# Recognition of an HPt domain-containing protein by a minibinder

The target was an HPt domain-containing protein from Saccharomycetales.

Target sequence: MTTDIINWTIFNELQTMDEDEPGFSKSLIQTFIEQAQEIFKDIDSKLDSKEPDLNSLSSLGHYLKGSAASLGLVKIQEQCERIQNYGLKKNFDGGLNDRNWEDAIKEALEKAREEFVNARSFFSDYYKEEL

Starting minibinder: MSPRERRRENVRTAEEMILHLQRPPPSEAFAAEFRRFVAQLARDAQDEVDYALLRFLRRAARAYLGD

All structures and changes in binding described here were computational predictions, and none was checked by experiment.

## The contact faces of helices 1 and 3

The starting design served as the parent for V11G+R23L, both in binder helix 1. V11 had rested against target M17, E21 and F24, while R23 only grazed target Y63. The variant was predicted to bind far more weakly, and it could not be placed reliably on the target. Glycine probably removed useful packing and loosened the helix, though R23L may have contributed.

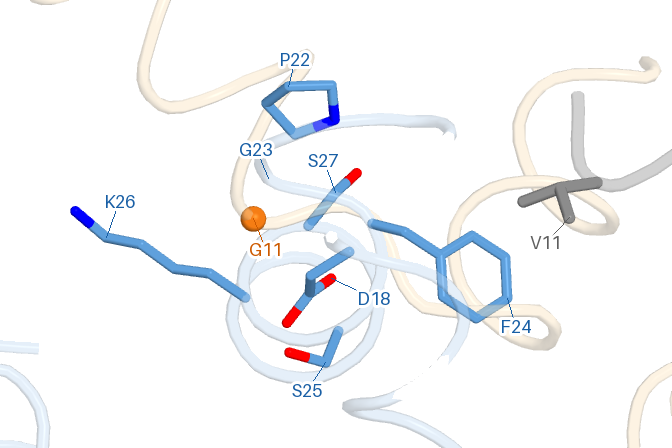
V11G overlaid on the parent's pose near target G23, F24 and S27, with the old side chain gray, the new one orange and target residues blue. Dashes in these pictures mark polar contacts in a single prediction; the text follows the consensus of the predictions, so the two can differ.

In R8Y+E15T, the arginine had lain at the edge of target D20 and E21. The glutamate had packed against target F24 and hydrogen-bonded to S27, close to the like charge of E21. A weaker binder was expected, and its position on the target was uncertain. Threonine, shorter and less suited to a helix, may have been unable to replace the glutamate's contacts.

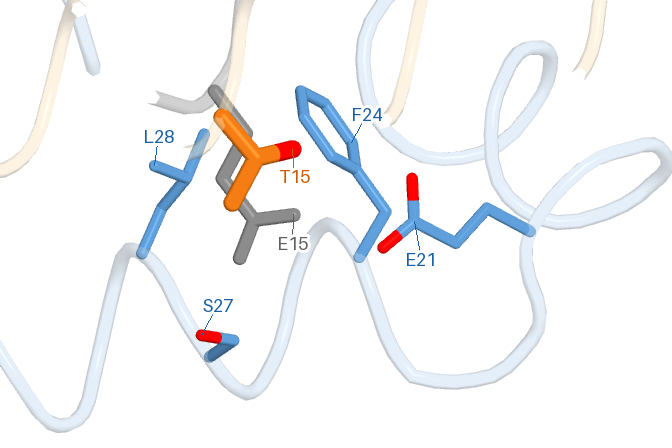
E15T beside target E21, F24, S27 and L28.

R55Y+R59N+A60G altered helix 3. Both arginines had formed salt bridges with target E13, and R59 also touched target I10, whereas A60 had no consistent partner. Together the mutations were predicted to destabilize the complex severely. No dependable binding geometry emerged. Removing both positive charges beside target E13 was a plausible cause, as was putting glycine into the helix.

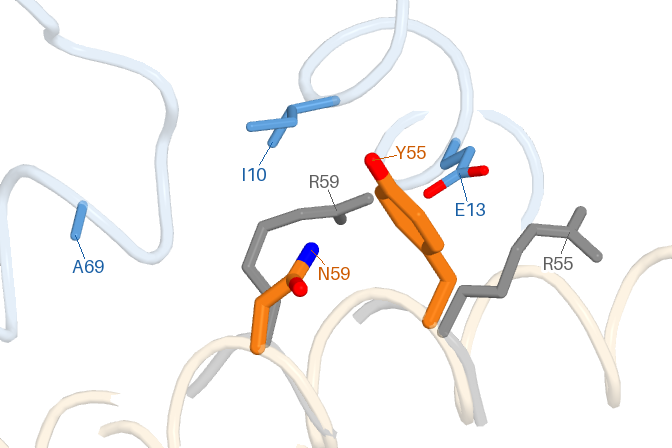
R55Y and R59N overlaid on the parent's pose near target I10, E13 and A69.

## Around target Y63 and T31

P24G+A63G+Y64L changed the loop after helix 1 and the end of helix 3. P24 had leaned on target Y63, and A63 on target G66. Y64 had covered target G66 and S67, hydrogen-bonding to the serine's side chain and backbone. This variant was predicted to bind far more tightly and became the parent.

Binder G24 and L21 now made backbone hydrogen bonds to target Y63, G63 only brushed target G66, and L64 lay across target Y63, G66 and S67. Farther away, binder R12 gained a salt bridge with target E21, and F56 reached target F24. Smaller side chains may have let the binder settle closer, although no single mutation could be credited.

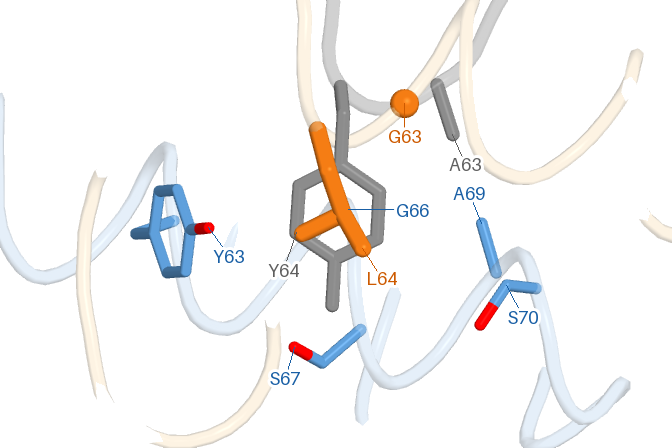
Y64L and A63G opposite target Y63, G66 and S67.

Next came Q22V+G24W. Binder Q22 had touched target T31 and made hydrogen bonds to the backbone of target L28 and, through its own backbone, to target Q35. G24 had its backbone bond to target Y63. The pair was expected to give a much weaker binder. V22 still contacted target T31 and Q35, but the bond to L28 was gone. W24 hardly met target Y63, and binder P25 lost its packing there, suggesting that the loop needed a shape that glycine adopts easily.

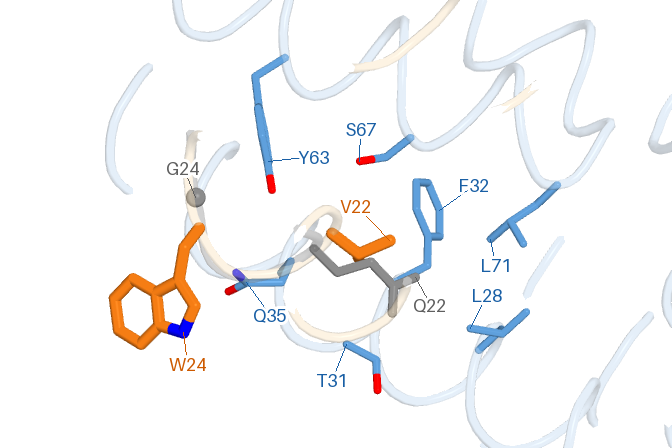
Q22V and G24W among target L28, T31, Q35 and Y63.

E15D+Q22L replaced the same glutamine and shortened the glutamate that had contacted target F24 and S27. Predicted binding was essentially unchanged, and the parent was kept. L22 traded hydrogen bonds for packing against target L28, T31 and S67, while D15 stayed on target F24 but lost the bond to S27. A gain at one position may have offset a loss at the other.

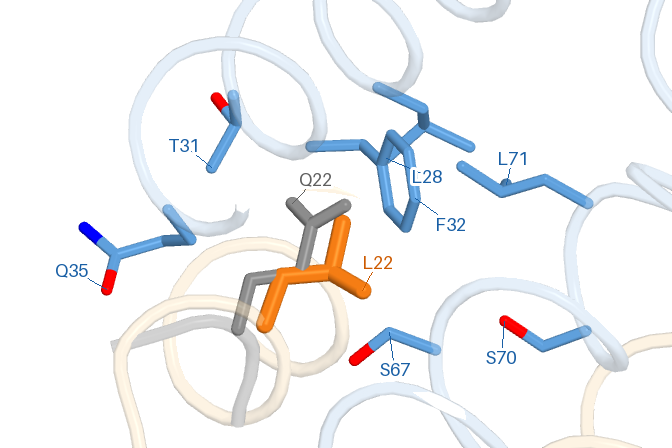
Q22L surrounded by target L28, T31, Q35 and S67.

Before L19F+P25A, binder L19 had nestled against target L28 and T31, and P25 against target Y63. The mutations were predicted to destabilize the complex greatly. F19 retained only target T31, A25 scarcely reached target Y63, and binder Q22 lost its bond to the target L28 backbone. The ring may have fitted poorly in the leucine's space, while alanine offered less surface and rigidity than proline.

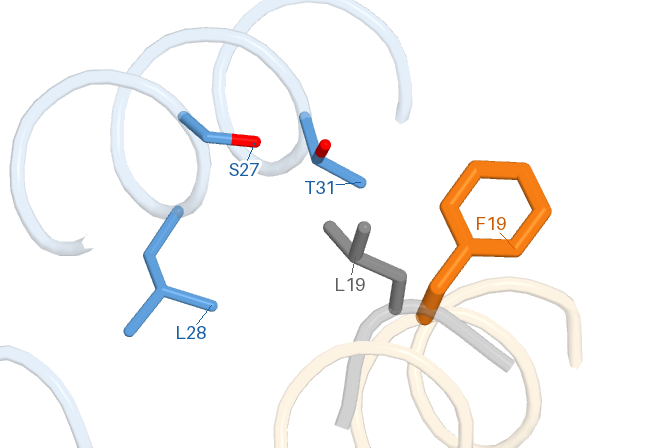
L19F facing target S27, L28 and T31.

## The target's acidic edge

I18R+R59E put a charge where binder I18 had touched target L28, and reversed the charge of R59, the partner of target I10 and E13. The variant was expected to be a far weaker binder, and the model settled on no trustworthy arrangement. Either mutation could have been responsible, since arginine is costly to bury against leucine and glutamate would repel target E13.

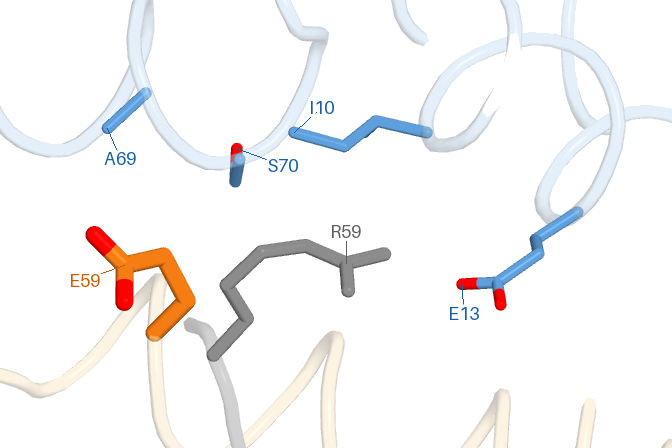
R59E near target I10, E13 and S70.

V11K+P26F replaced the valine lying on target M17, E21 and F24, and a loop proline that skimmed target Y63. The prediction showed no appreciable change in binding, so neither mutation was retained. K11 still packed against target F24, adding a salt bridge with D20 and a hydrogen bond to the M17 backbone. Binder R8 took over from R12 in pairing with target E21, while I18 lost its packing on target L28. Lysine's long hydrocarbon stem apparently could stand in for valine.

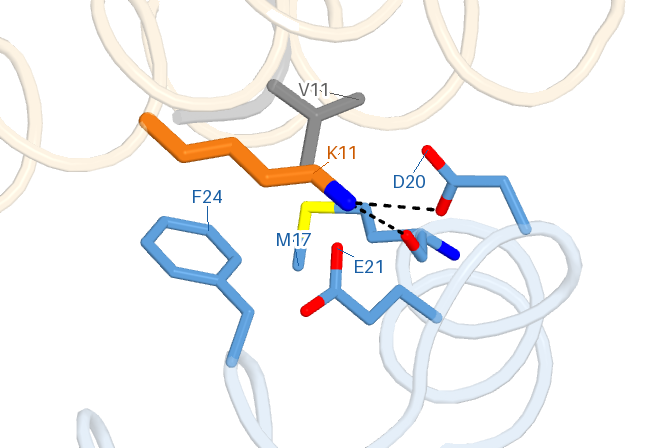
V11K beside target M17, D20, E21 and F24.

In A52Y+R59L, the alanine had made only glancing contact with target E13, T16 and M17, and the arginine had engaged target I10 and E13. This combination was predicted to bind much more weakly. Y52 packed against target E13 and T16, L59 touched target S70, and binder P25 slipped off target Y63. The new packing probably failed to compensate for the lost salt bridge, consistent with the earlier replacements of R59.

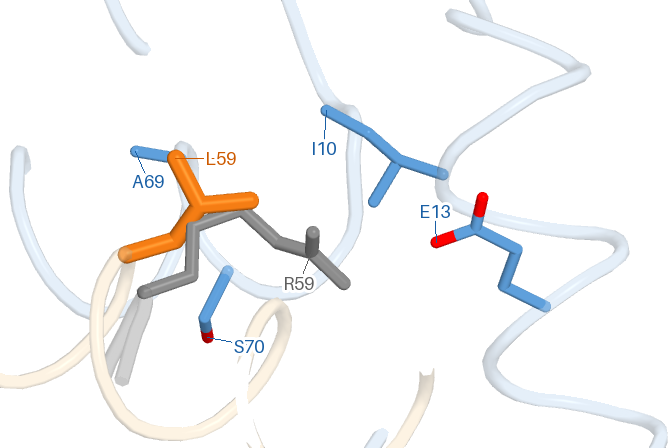
R59L with target I10, E13, A69 and S70.

## The two ends of the interface

N10H+G63A+L64H involved binder N10, which had no lasting target contact, G63, which brushed target G66, and L64, which covered target Y63, G66 and S67. A large destabilization of the complex was predicted. H10 remained without a partner, A63 packed against target G66, and H64 met the same residues as leucine. The contacts therefore did not explain the result, though polar histidine may have suited this surface less well.

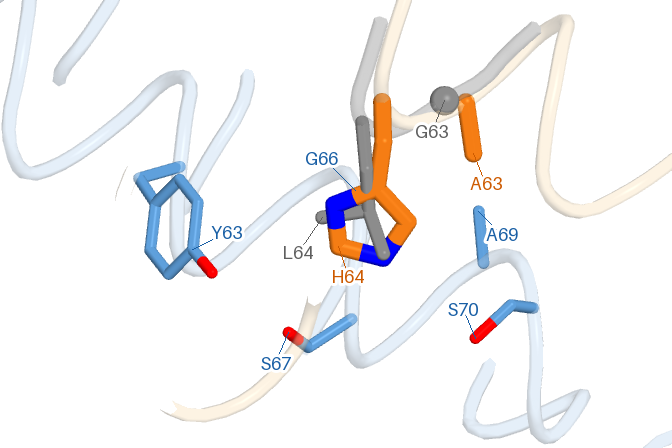
L64H and G63A opposite target Y63, G66 and S67.

At the other end, R12H+V49K removed the arginine paired with target E21 and a valine at the fringe of target M17 and D20. The variant was expected to bind about as well as the parent, which stayed in place. H12 hydrogen-bonded to target E21, and K49 formed a salt bridge with target E19. These peripheral polar contacts seemed roughly interchangeable, perhaps because water competed for them.

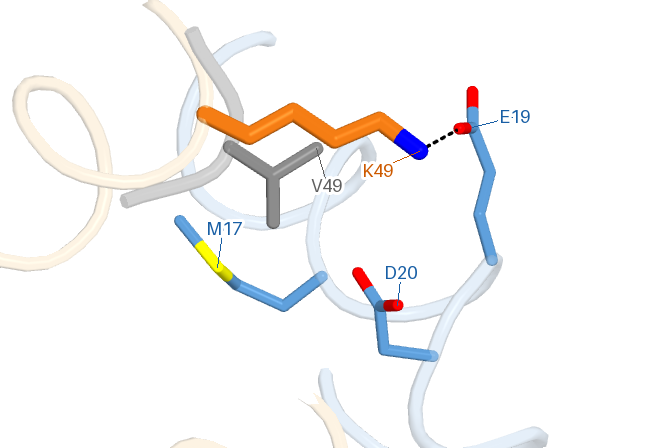
V49K near target M17, E19 and D20.

L21Y+V49T+A52R spanned both ends. Binder L21 had bonded through its backbone to target Y63, while V49 and A52 lightly touched the region around target M17. Weaker binding was predicted. Y21 added a hydrogen bond to the target Y63 backbone and packed against Y63 and S67, and R52 reached target T16. However, binder F56 lost target L28 and S70, and Q22 lost its bond to target Q35. Bulk at the edges may have disturbed the central fit.

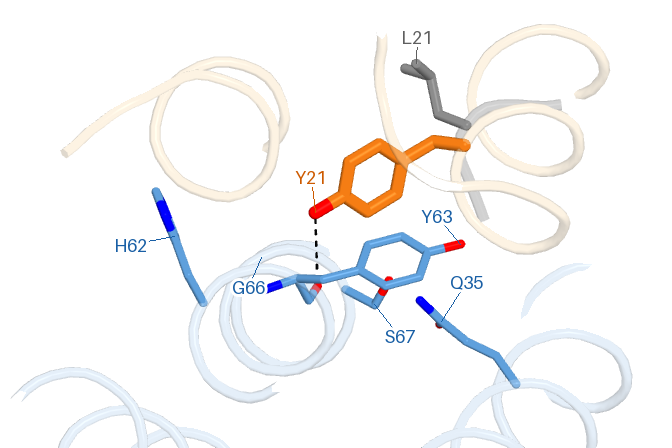
L21Y alongside target H62, Y63, G66 and S67.

## The surface around target L28 and S70

Q22L+L41V replaced the glutamine that contacted target L28, T31 and Q35, along with a helix 2 leucine that had no regular target contact. It was expected to be a stronger binder and was carried forward as the parent. L22 packed against target L28, T31 and S67. Binder R8 and V11 gained contact with target D20, and R23 with target T31, while F56 left target S70. Nonpolar packing by L22 was the likelier explanation, but an indirect effect of V41 could not be excluded.

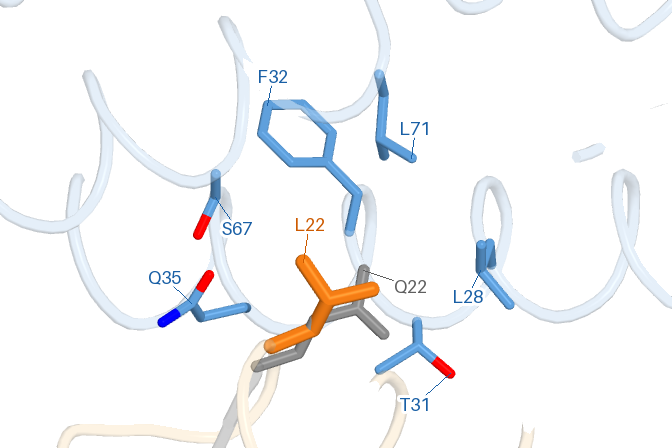
Q22L amid target L28, T31, F32 and S67.

A52Y+A60K enlarged two helix 3 alanines that had just reached target M17 and S70, respectively. The variant was predicted to bind far more weakly. Y52 found no stable partner, while K60 touched target S70 and hydrogen-bonded to its backbone. Binder V49, F56 and R59 lost their packing on target T16, L28 and S70, respectively, suggesting that the large side chains had displaced the helix.

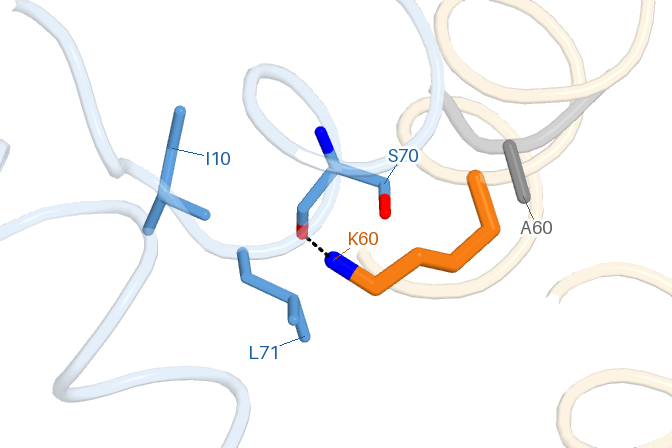
A60K near target I10, S70 and L71.

E15V+L21I changed the glutamate that contacted target F24 and S27, and the leucine whose backbone bonded to target Y63. These mutations were predicted to destabilize the complex substantially. I21 kept the backbone bond and V15 stayed on target F24, but the hydrogen bond to S27 disappeared. That loss may have been compounded by two beta-branched residues, which tend to disfavor helices.

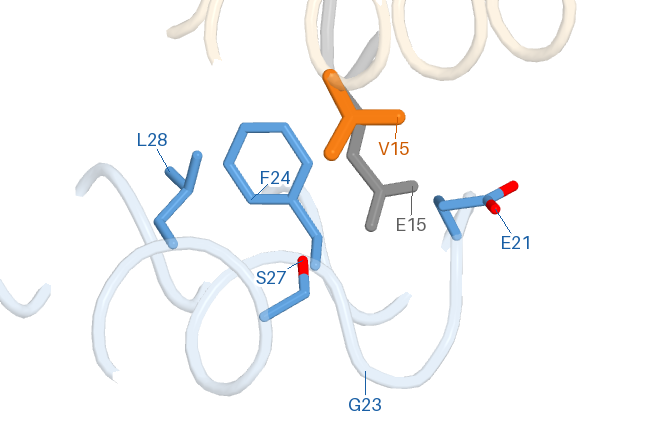
E15V facing target E21, F24 and S27.

In F56I+A60I, the phenylalanine had spanned target L14, F24 and L28, and the alanine had grazed target S70. The pair was predicted to stabilize the complex and was retained. I56 packed against target E13, L14 and M17, and I60 against target S70. Binder R12 also gained packing on target E21, and R23 a backbone bond to target Q35. Shrinking one side chain while enlarging its neighbor a turn away may have spread nonpolar bulk more evenly.

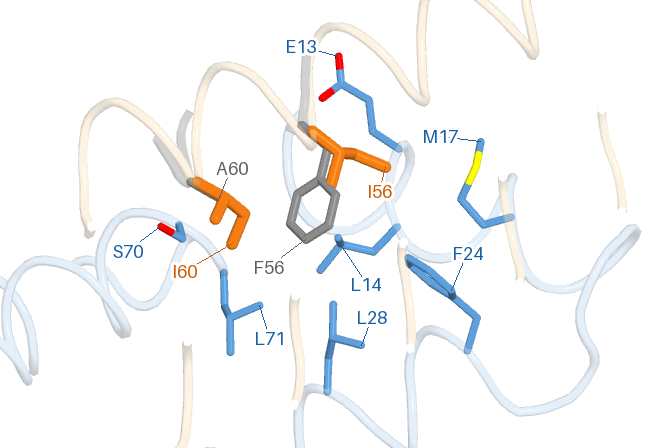
F56I and A60I opposite target E13, L14, M17, F24, L28 and S70.

## The interface as a whole

The best design carried Q22L+P24G+L41V+F56I+A60I+A63G+Y64L. It was expected to be a far stronger binder than the starting design, and its interface was modelled with confidence.

Final sequence: MSPRERRRENVRTAEEMILHLLRGPPSEAFAAEFRRFVAQVARDAQDEVDYALLRILRRIARGLLGD

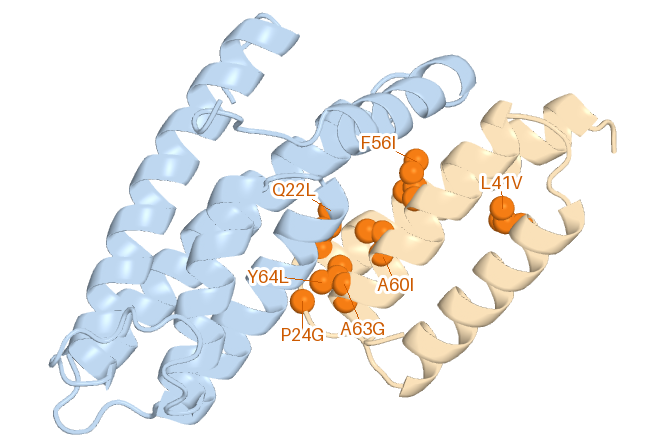
The final complex, with the target pale blue, the binder pale orange and side chains that differ from the start as orange spheres.

The predictions favored an aliphatic center. Binder I18, L19 and L22 gathered around target L28, L53 and I56 met target M17, and I60 covered target S70. Near target Y63 and G66, the preferred binder combined glycines at 24 and 63 with P25 and L64, using backbone hydrogen bonds and close packing. Around this center, the predictions favored binder R55 and R59 paired with target E13, E15 reaching target S27, and valine or lysine at position 11 against target F24.

The changes to avoid, on these predictions, were removing binder R59, introducing charge at 18 or 60, putting glycine at 11 or beta-branched residues at 15, and adding bulk at 19, 21, 24 or 52. Because mutations always came in groups, each of these preferences remained an inference.